Side-chain substitutions in a minibinder against an AlpA family regulator

The target was an AlpA family transcriptional regulator from Rhodobacterales, or possibly one domain of it: MKEVTTDESPFLSVSQLAERYGVSVDCIWRWKRKGSFPKAYKLSSGCTRWRVADIQAHENTLETCFVERLDFQIAC

The starting binder had 75 residues: PSVRARLIEAAFEVAREMGVSLREMMSKEAELAEILSRYLREAERVLAEGGSEEAQEKVSRIVDRAREDIRRILQ

Here is the predicted structure of the unmutated complex.
Amino acid sequence: MKEVTTDESPFLSVSQLAERYGVSVDCIWRWKRKGSFPKAYKLSSGCTRWRVADIQAHENTLETCFVERLDFQIAC
Amino acid sequence: PSVRARLIEAAFEVAREMGVSLREMMSKEAELAEILSRYLREAERVLAEGGSEEAQEKVSRIVDRAREDIRRILQ
């Protein structure tokens, strides 16, 4: 339904993610391999991307888990 | 909100003010937990005296002191 544009693509490349997190591209691949990072999609042969929405949800989940860990640790 | 929630929120507010990423905050988890635990215990002692307006003002000052310590570890 919605058109995908090059300026506001609903997908992120490995390079865009590396830039977003301030890490190397290899680090993004390691996160994907470990299974604690959002699922990547193969849009075509050799074209691996991540949905922006999944990345945003992951970031929200990371914060929630961190809050829960802090909350547990500081509770009496 | 509970004092515990206020202290956790204060950590995120300070990080936001300083431009500190979530991952950098997470790398300081042990330090943050220690600081927040210390101030939570202090605040709980104050609140055990009753929920007076004076007690709430003391708790607010405790949260402010926590913010200062949080700034130091995120610096």

The site was largely helical. From the binder's first helix, R4, I8 and F12 covered target residues between E63 and A75. Its second helix ran from target W31 and L62, past F66 and R69, to Q73 and I74. All structures and outcomes here were model predictions, not experimental results. Each mutant was compared with the reference, the best design so far, which at first was the starting binder.

The first mutant combined R23->A and L36->N in the binder's second helix, where R23 had rested on target W31 and L36 on target I74. The pair was predicted to reduce binding sharply. The model could not place the mutant reliably. Both substitutions plausibly removed nonpolar contact, but their effects could not be separated.

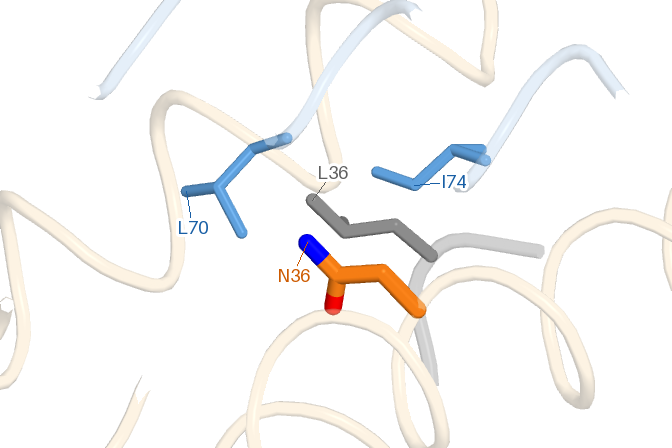
L36->N near target L70 and I74, with the old side chain gray, the new one orange and target residues blue. Here and below, any dashes link polar atoms that lie close in one sampled model; the text follows the consensus of the predictions, so the two can differ.

Next came I8->P and E29->D. Binder I8 had touched target V67, D71 and I74, while E29 lay against target F66, formed a salt bridge with R69 and hydrogen-bonded to Q73. The predicted interface was much worse than the reference's, and its geometry was uncertain. Proline lacks the backbone NH that a helix needs, and aspartate has less reach than glutamate, so either could have contributed.

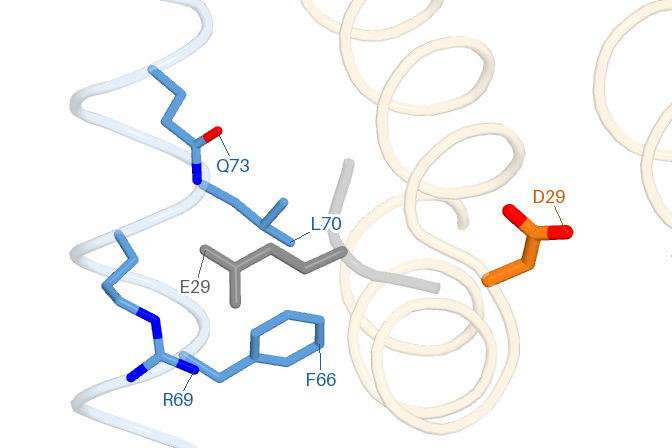
E29->D overlaid on the reference pose, with target F66, R69, L70 and Q73.

A33->F enlarged a second-helix residue that had sat against target Q73. Once it was introduced, the design was expected to bind more weakly. No dependable pose emerged, but a phenyl ring may have been too bulky where a methyl group already reached the target.

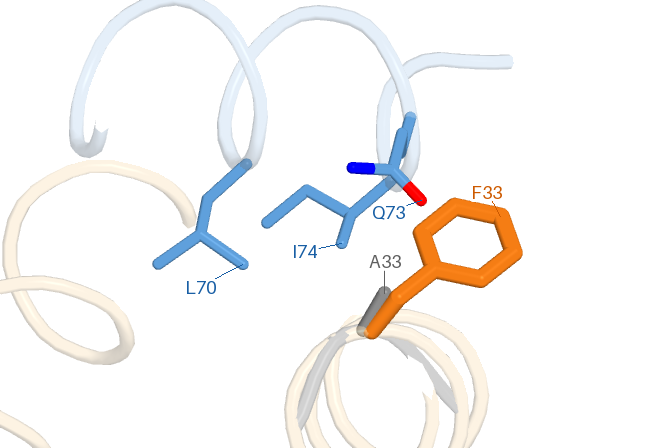
A33->F overlaid on the reference pose, with target L70, Q73 and I74.

M25->F altered one of the binder's contacts with target F66. Relative to the reference, predicted affinity was greatly lowered. The binding mode was unresolved. Although aromatic rings often pair well, a rigid ring perhaps could not fit around F66 as flexible methionine had.

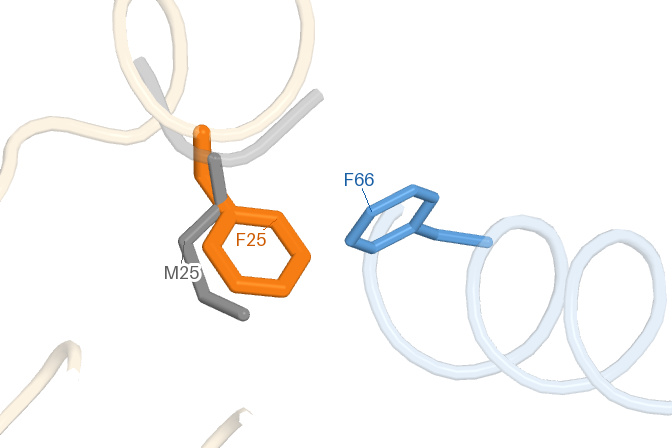
M25->F overlaid on the reference pose, beside target F66.

R23->Q and M26->P together replaced the binder's contacts with target W31 and F66, respectively. As far as predicted binding went, the combination was highly detrimental. No convincing complex formed in the model. A proline distorting the second helix was a plausible cause, though neither substitution was tested alone.

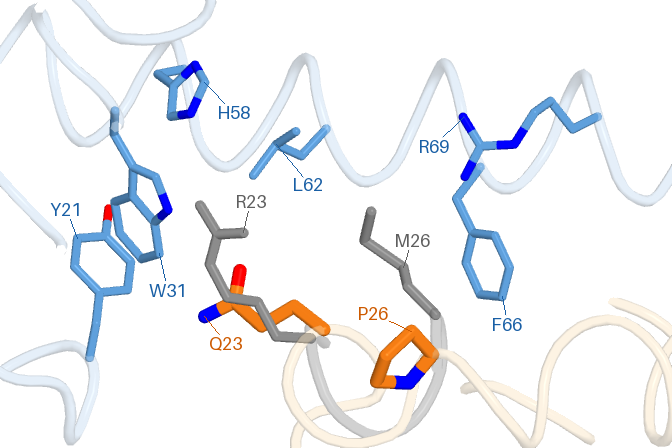
R23->Q and M26->P overlaid on the reference pose, with target Y21, W31, L62 and F66.

E29->D was then made alone, shortening the binder side chain that had met target F66, R69 and Q73. It reduced predicted binding and left the pose in doubt. Aspartate kept the negative charge, so the loss suggested that reach mattered too: one methylene fewer may have left the carboxylate short of R69 and Q73.

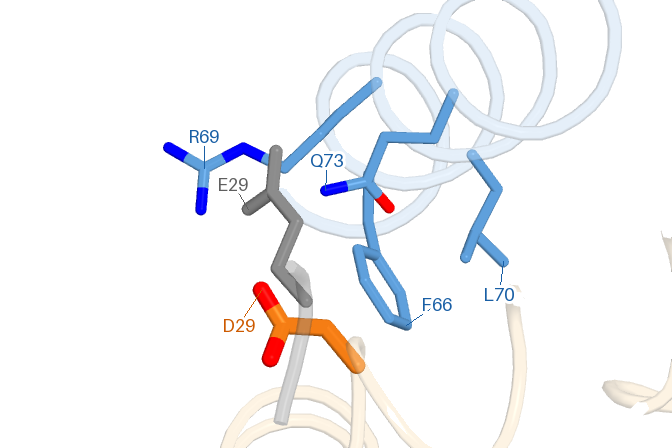
E29->D with target F66, R69, L70 and Q73.

Another mutant paired R4->M with L40->R. Binder R4 had lain against target D71, I74 and A75, forming a salt bridge with D71, and L40 had touched I74. The modelled interface was worse than the reference's, with no trustworthy placement. Removing a charged partner from D71 and putting a charge beside nonpolar I74 were both possible costs.

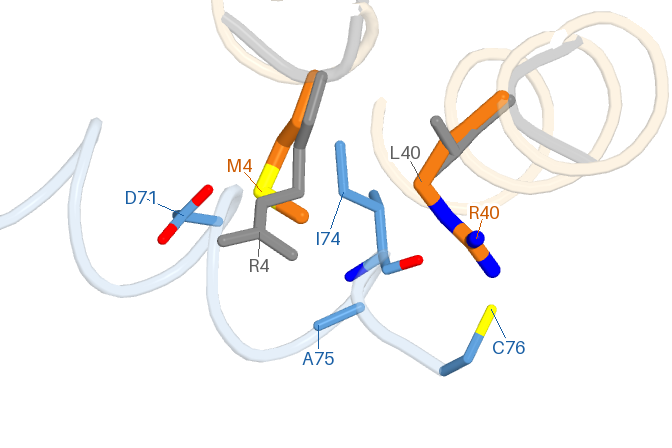
R4->M and L40->R overlaid on the reference pose, with target D71, I74, A75 and C76.

M26->L exchanged one hydrophobic binder residue for another at a contact with target F66. The design became a much weaker binder in the prediction. With no settled pose, contacts could not explain this. Leucine's fork at the gamma carbon may have fitted poorly, which would make shape as important as hydrophobicity here.

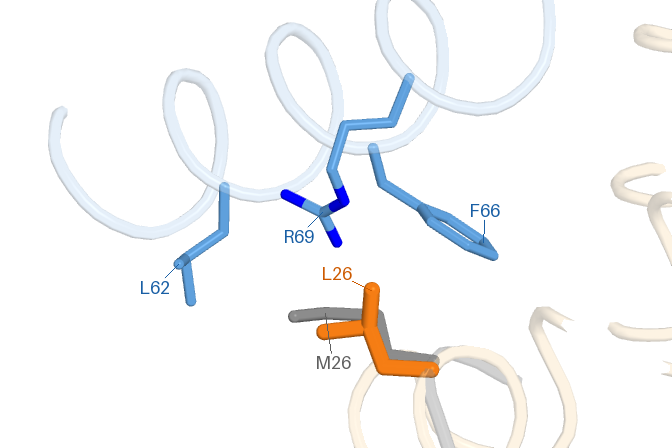
M26->L overlaid on the reference pose, with target L62, F66 and R69.

R23->M removed the charge from the binder residue lying on target W31. Predicted affinity was neither appreciably raised nor lowered, and the reference stayed unchanged. M23 still lay on W31, suggesting that arginine had contributed through its hydrocarbon stem more than its charge.

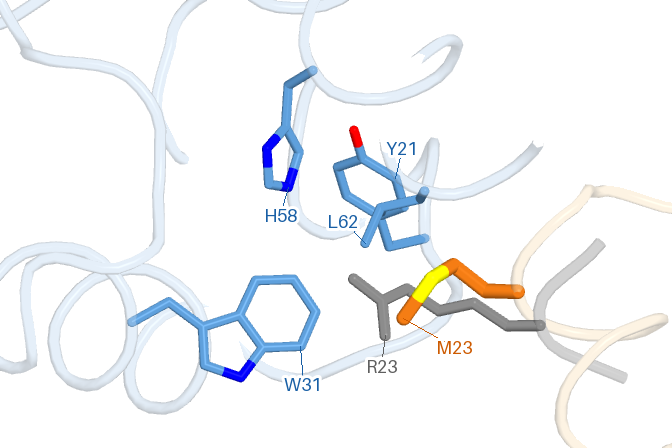
R23->M with target Y21, W31, H58 and L62.

E29->Y put an aromatic ring where the binder's glutamate had engaged target F66, R69 and Q73. For binding, this was computed to be detrimental. The model gave no firm arrangement. Tyrosine can form hydrogen bonds, but it presumably could not make up for the salt bridge to R69.

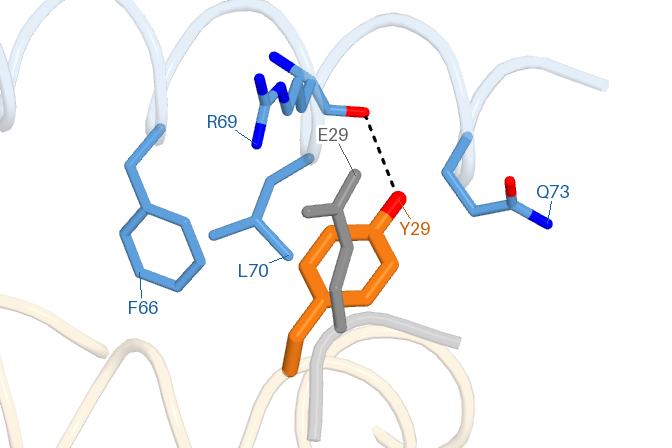
E29->Y with target F66, R69, L70 and Q73.

L22->N and R23->F changed adjacent binder residues, the first of which had touched target L62, E63 and F66, and the second W31. Together they were predicted to reduce binding severely, and the pose was unreliable. A polar amide may have suited the L62 surface badly, though the new ring could also have been responsible.

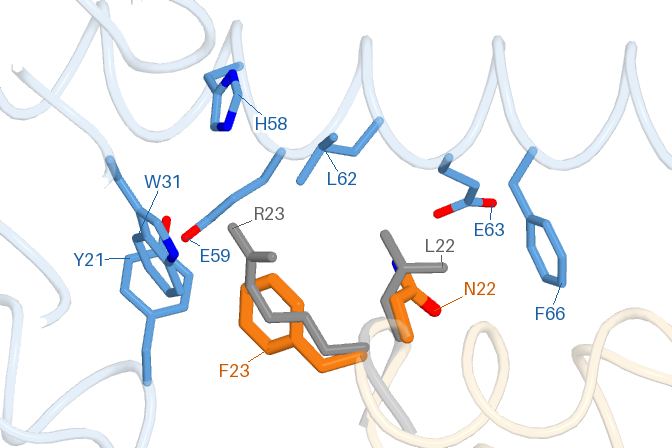
L22->N and R23->F overlaid on the reference pose, with target W31, L62, E63 and F66.

R23->V and M26->I placed beta-branched residues at the binder's contacts with target W31 and F66, respectively. The predicted interface was better than the reference's, and this mutant became the new reference. V23 touched target Y21 as well as W31, and I26 kept F66. Binder S21 now lay against Y21 and hydrogen-bonded to its backbone, while binder L22 lost F66. The compact side chains may have let the helix settle toward Y21, but neither could be credited alone.

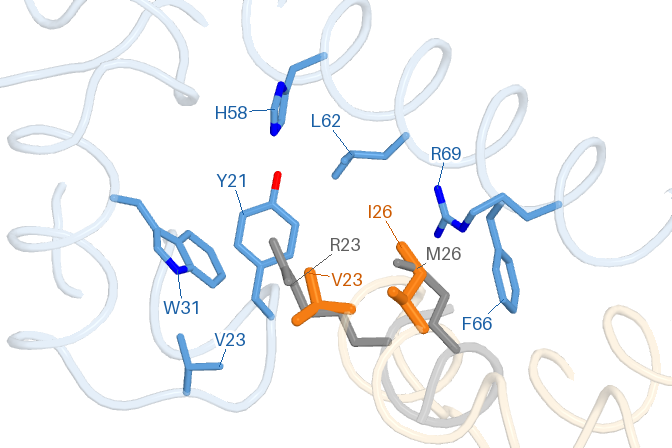
R23->V and M26->I with target Y21, W31, L62 and F66.

On that background, M25->Q gave a polar end to a binder side chain that had rested on target F66. With it, the design was expected to be a far weaker binder. Its position on the target was unclear. Since phenylalanine had also fared badly, the spot seemed to need a side chain both flexible and nonpolar.

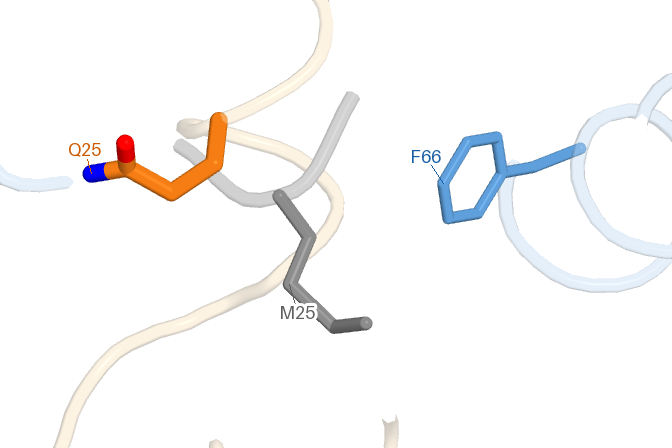
M25->Q overlaid on the reference pose, beside target F66.

E29->L made the binder's partner for target F66, R69 and Q73 purely hydrophobic. Relative to the reference, computed affinity fell steeply. No pose was well supported. Leucine could form neither the salt bridge nor the hydrogen bond, and the results with aspartate and tyrosine likewise pointed to a need for both charge and reach.

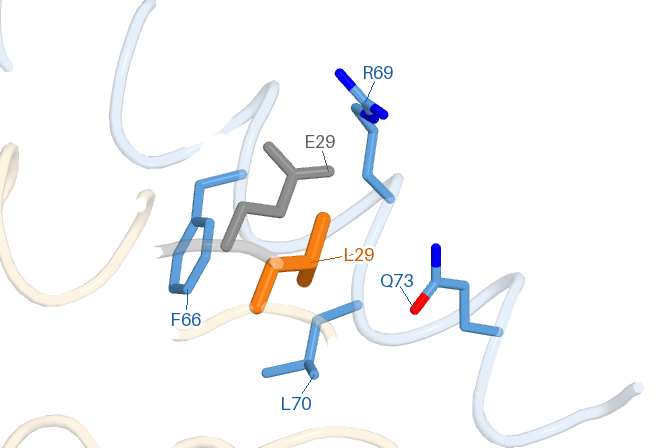
E29->L with target F66, R69, L70 and Q73.

E24->Q neutralized a second-helix residue that had made no consistent contact with the target. For predicted binding it was highly beneficial, and it was carried into the reference. Q24 only grazed target Y21 and G22, too little to explain the gain. Removing a negative charge near the interface may have eased repulsion or the cost of shedding water.

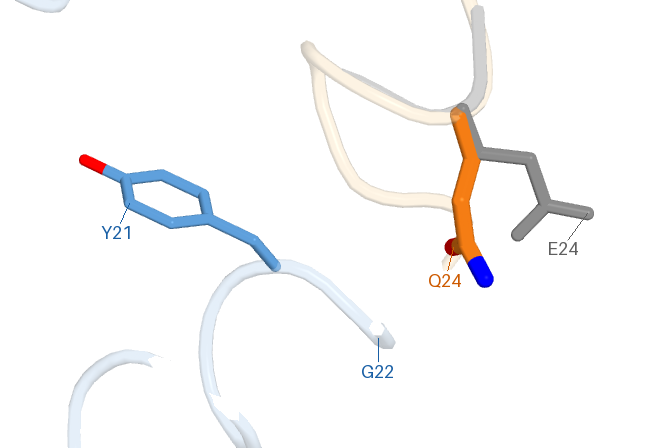
E24->Q with target Y21 and G22.

R4->M was next made alone, at the binder residue that touched target D71, I74 and A75 and paired its charge with D71. It was predicted to reduce binding greatly. M4 still touched all three residues but formed no salt bridge, so that charge pair was probably the important loss. The same substitution had been tolerated at position 23, where arginine had no such partner.

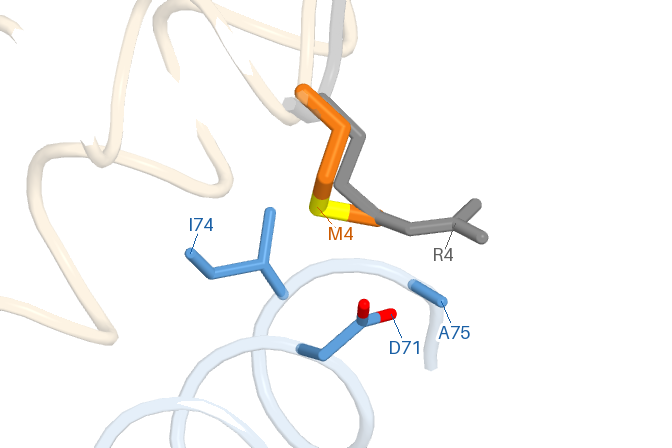
R4->M with target D71, I74 and A75.

F12->I replaced the first-helix ring that had covered target E63, F66 and V67. The modelled interface was far worse than the reference's. I12 merely brushed those residues, and binder L22 lost a contact it had acquired with target E59. Isoleucine was probably too short to fill the ring's space.

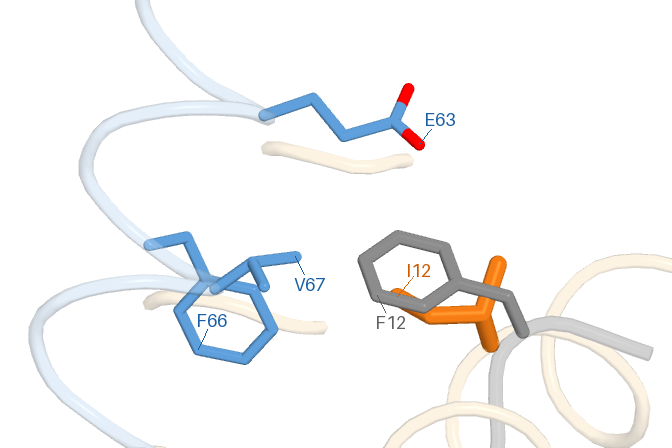
F12->I with target E63, F66 and V67.

L22->I moved the branch point of a binder side chain that by now touched target E59, L62 and E63. The design became a tighter binder in the prediction and took over as the reference. I22 kept those contacts and added target M1 and F66. Binder F12 and R16 also met M1, and binder A15 made a backbone-to-backbone hydrogen bond with it. Binder S21 lost its hydrogen bond to target Y21, and binder V23 left W31. Engaging the target's N-terminus apparently outweighed those losses.

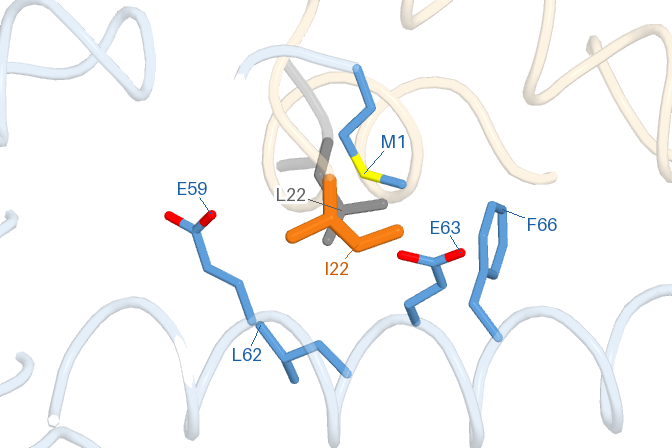
L22->I with target M1, E59, L62, E63 and F66.

I22->T put a smaller, polar residue where the binder had touched target M1, E59, L62, E63 and F66. Predicted affinity was greatly lowered. T22 retained only L62 and E63, and binder F12, A15 and R16 all lost M1. Threonine is also beta-branched, so branching alone seemed insufficient without nonpolar bulk.

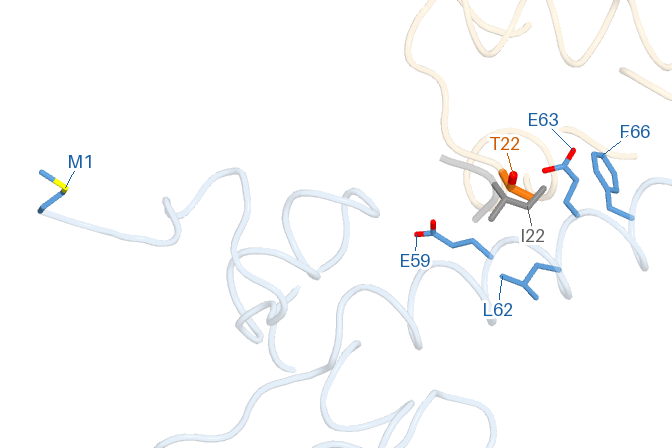
I22->T with target M1, E59, L62, E63 and F66.

The best design overall carried L22->I, R23->V, E24->Q and M26->I. It was predicted to bind far better than the starting binder, with a confidently modelled interface.

Its sequence was: PSVRARLIEAAFEVAREMGVSIVQMISKEAELAEILSRYLREAERVLAEGGSEEAQEKVSRIVDRAREDIRRILQ

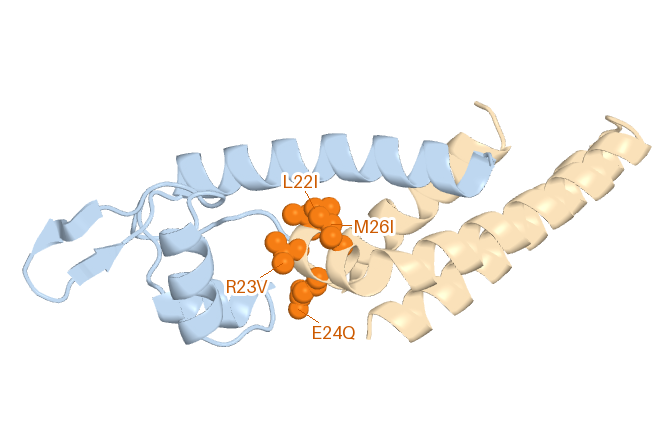
The whole final complex, with the target pale blue, the binder pale orange and side chains that differ from the start as orange spheres.

For this target, the predictions favored a closely fitted nonpolar core held by two salt bridges. Binder R4 paired with target D71, and binder E29 with target R69 while also reaching Q73. Around target F66, they favored flexible methionine at binder position 25, hydrophobic isoleucine at 22, and isoleucine at 26, the last introduced only together with valine at 23. Binder position 12 did better with a large ring against target E63 and V67, 33 with a small side chain, and 24 with a neutral amide beside target Y21. Binder I8, L36 and L40 covered target I74, although none was tested alone.

The predictions disfavored removing either salt-bridging charge, shortening E29, shrinking F12, placing polar groups at 22 or 25, and putting rings at 25 or 33. Leucine at 26 also fared badly, as did both mutants carrying a helical proline. Even among similar hydrophobic side chains, they favored matching the shape to the particular spot.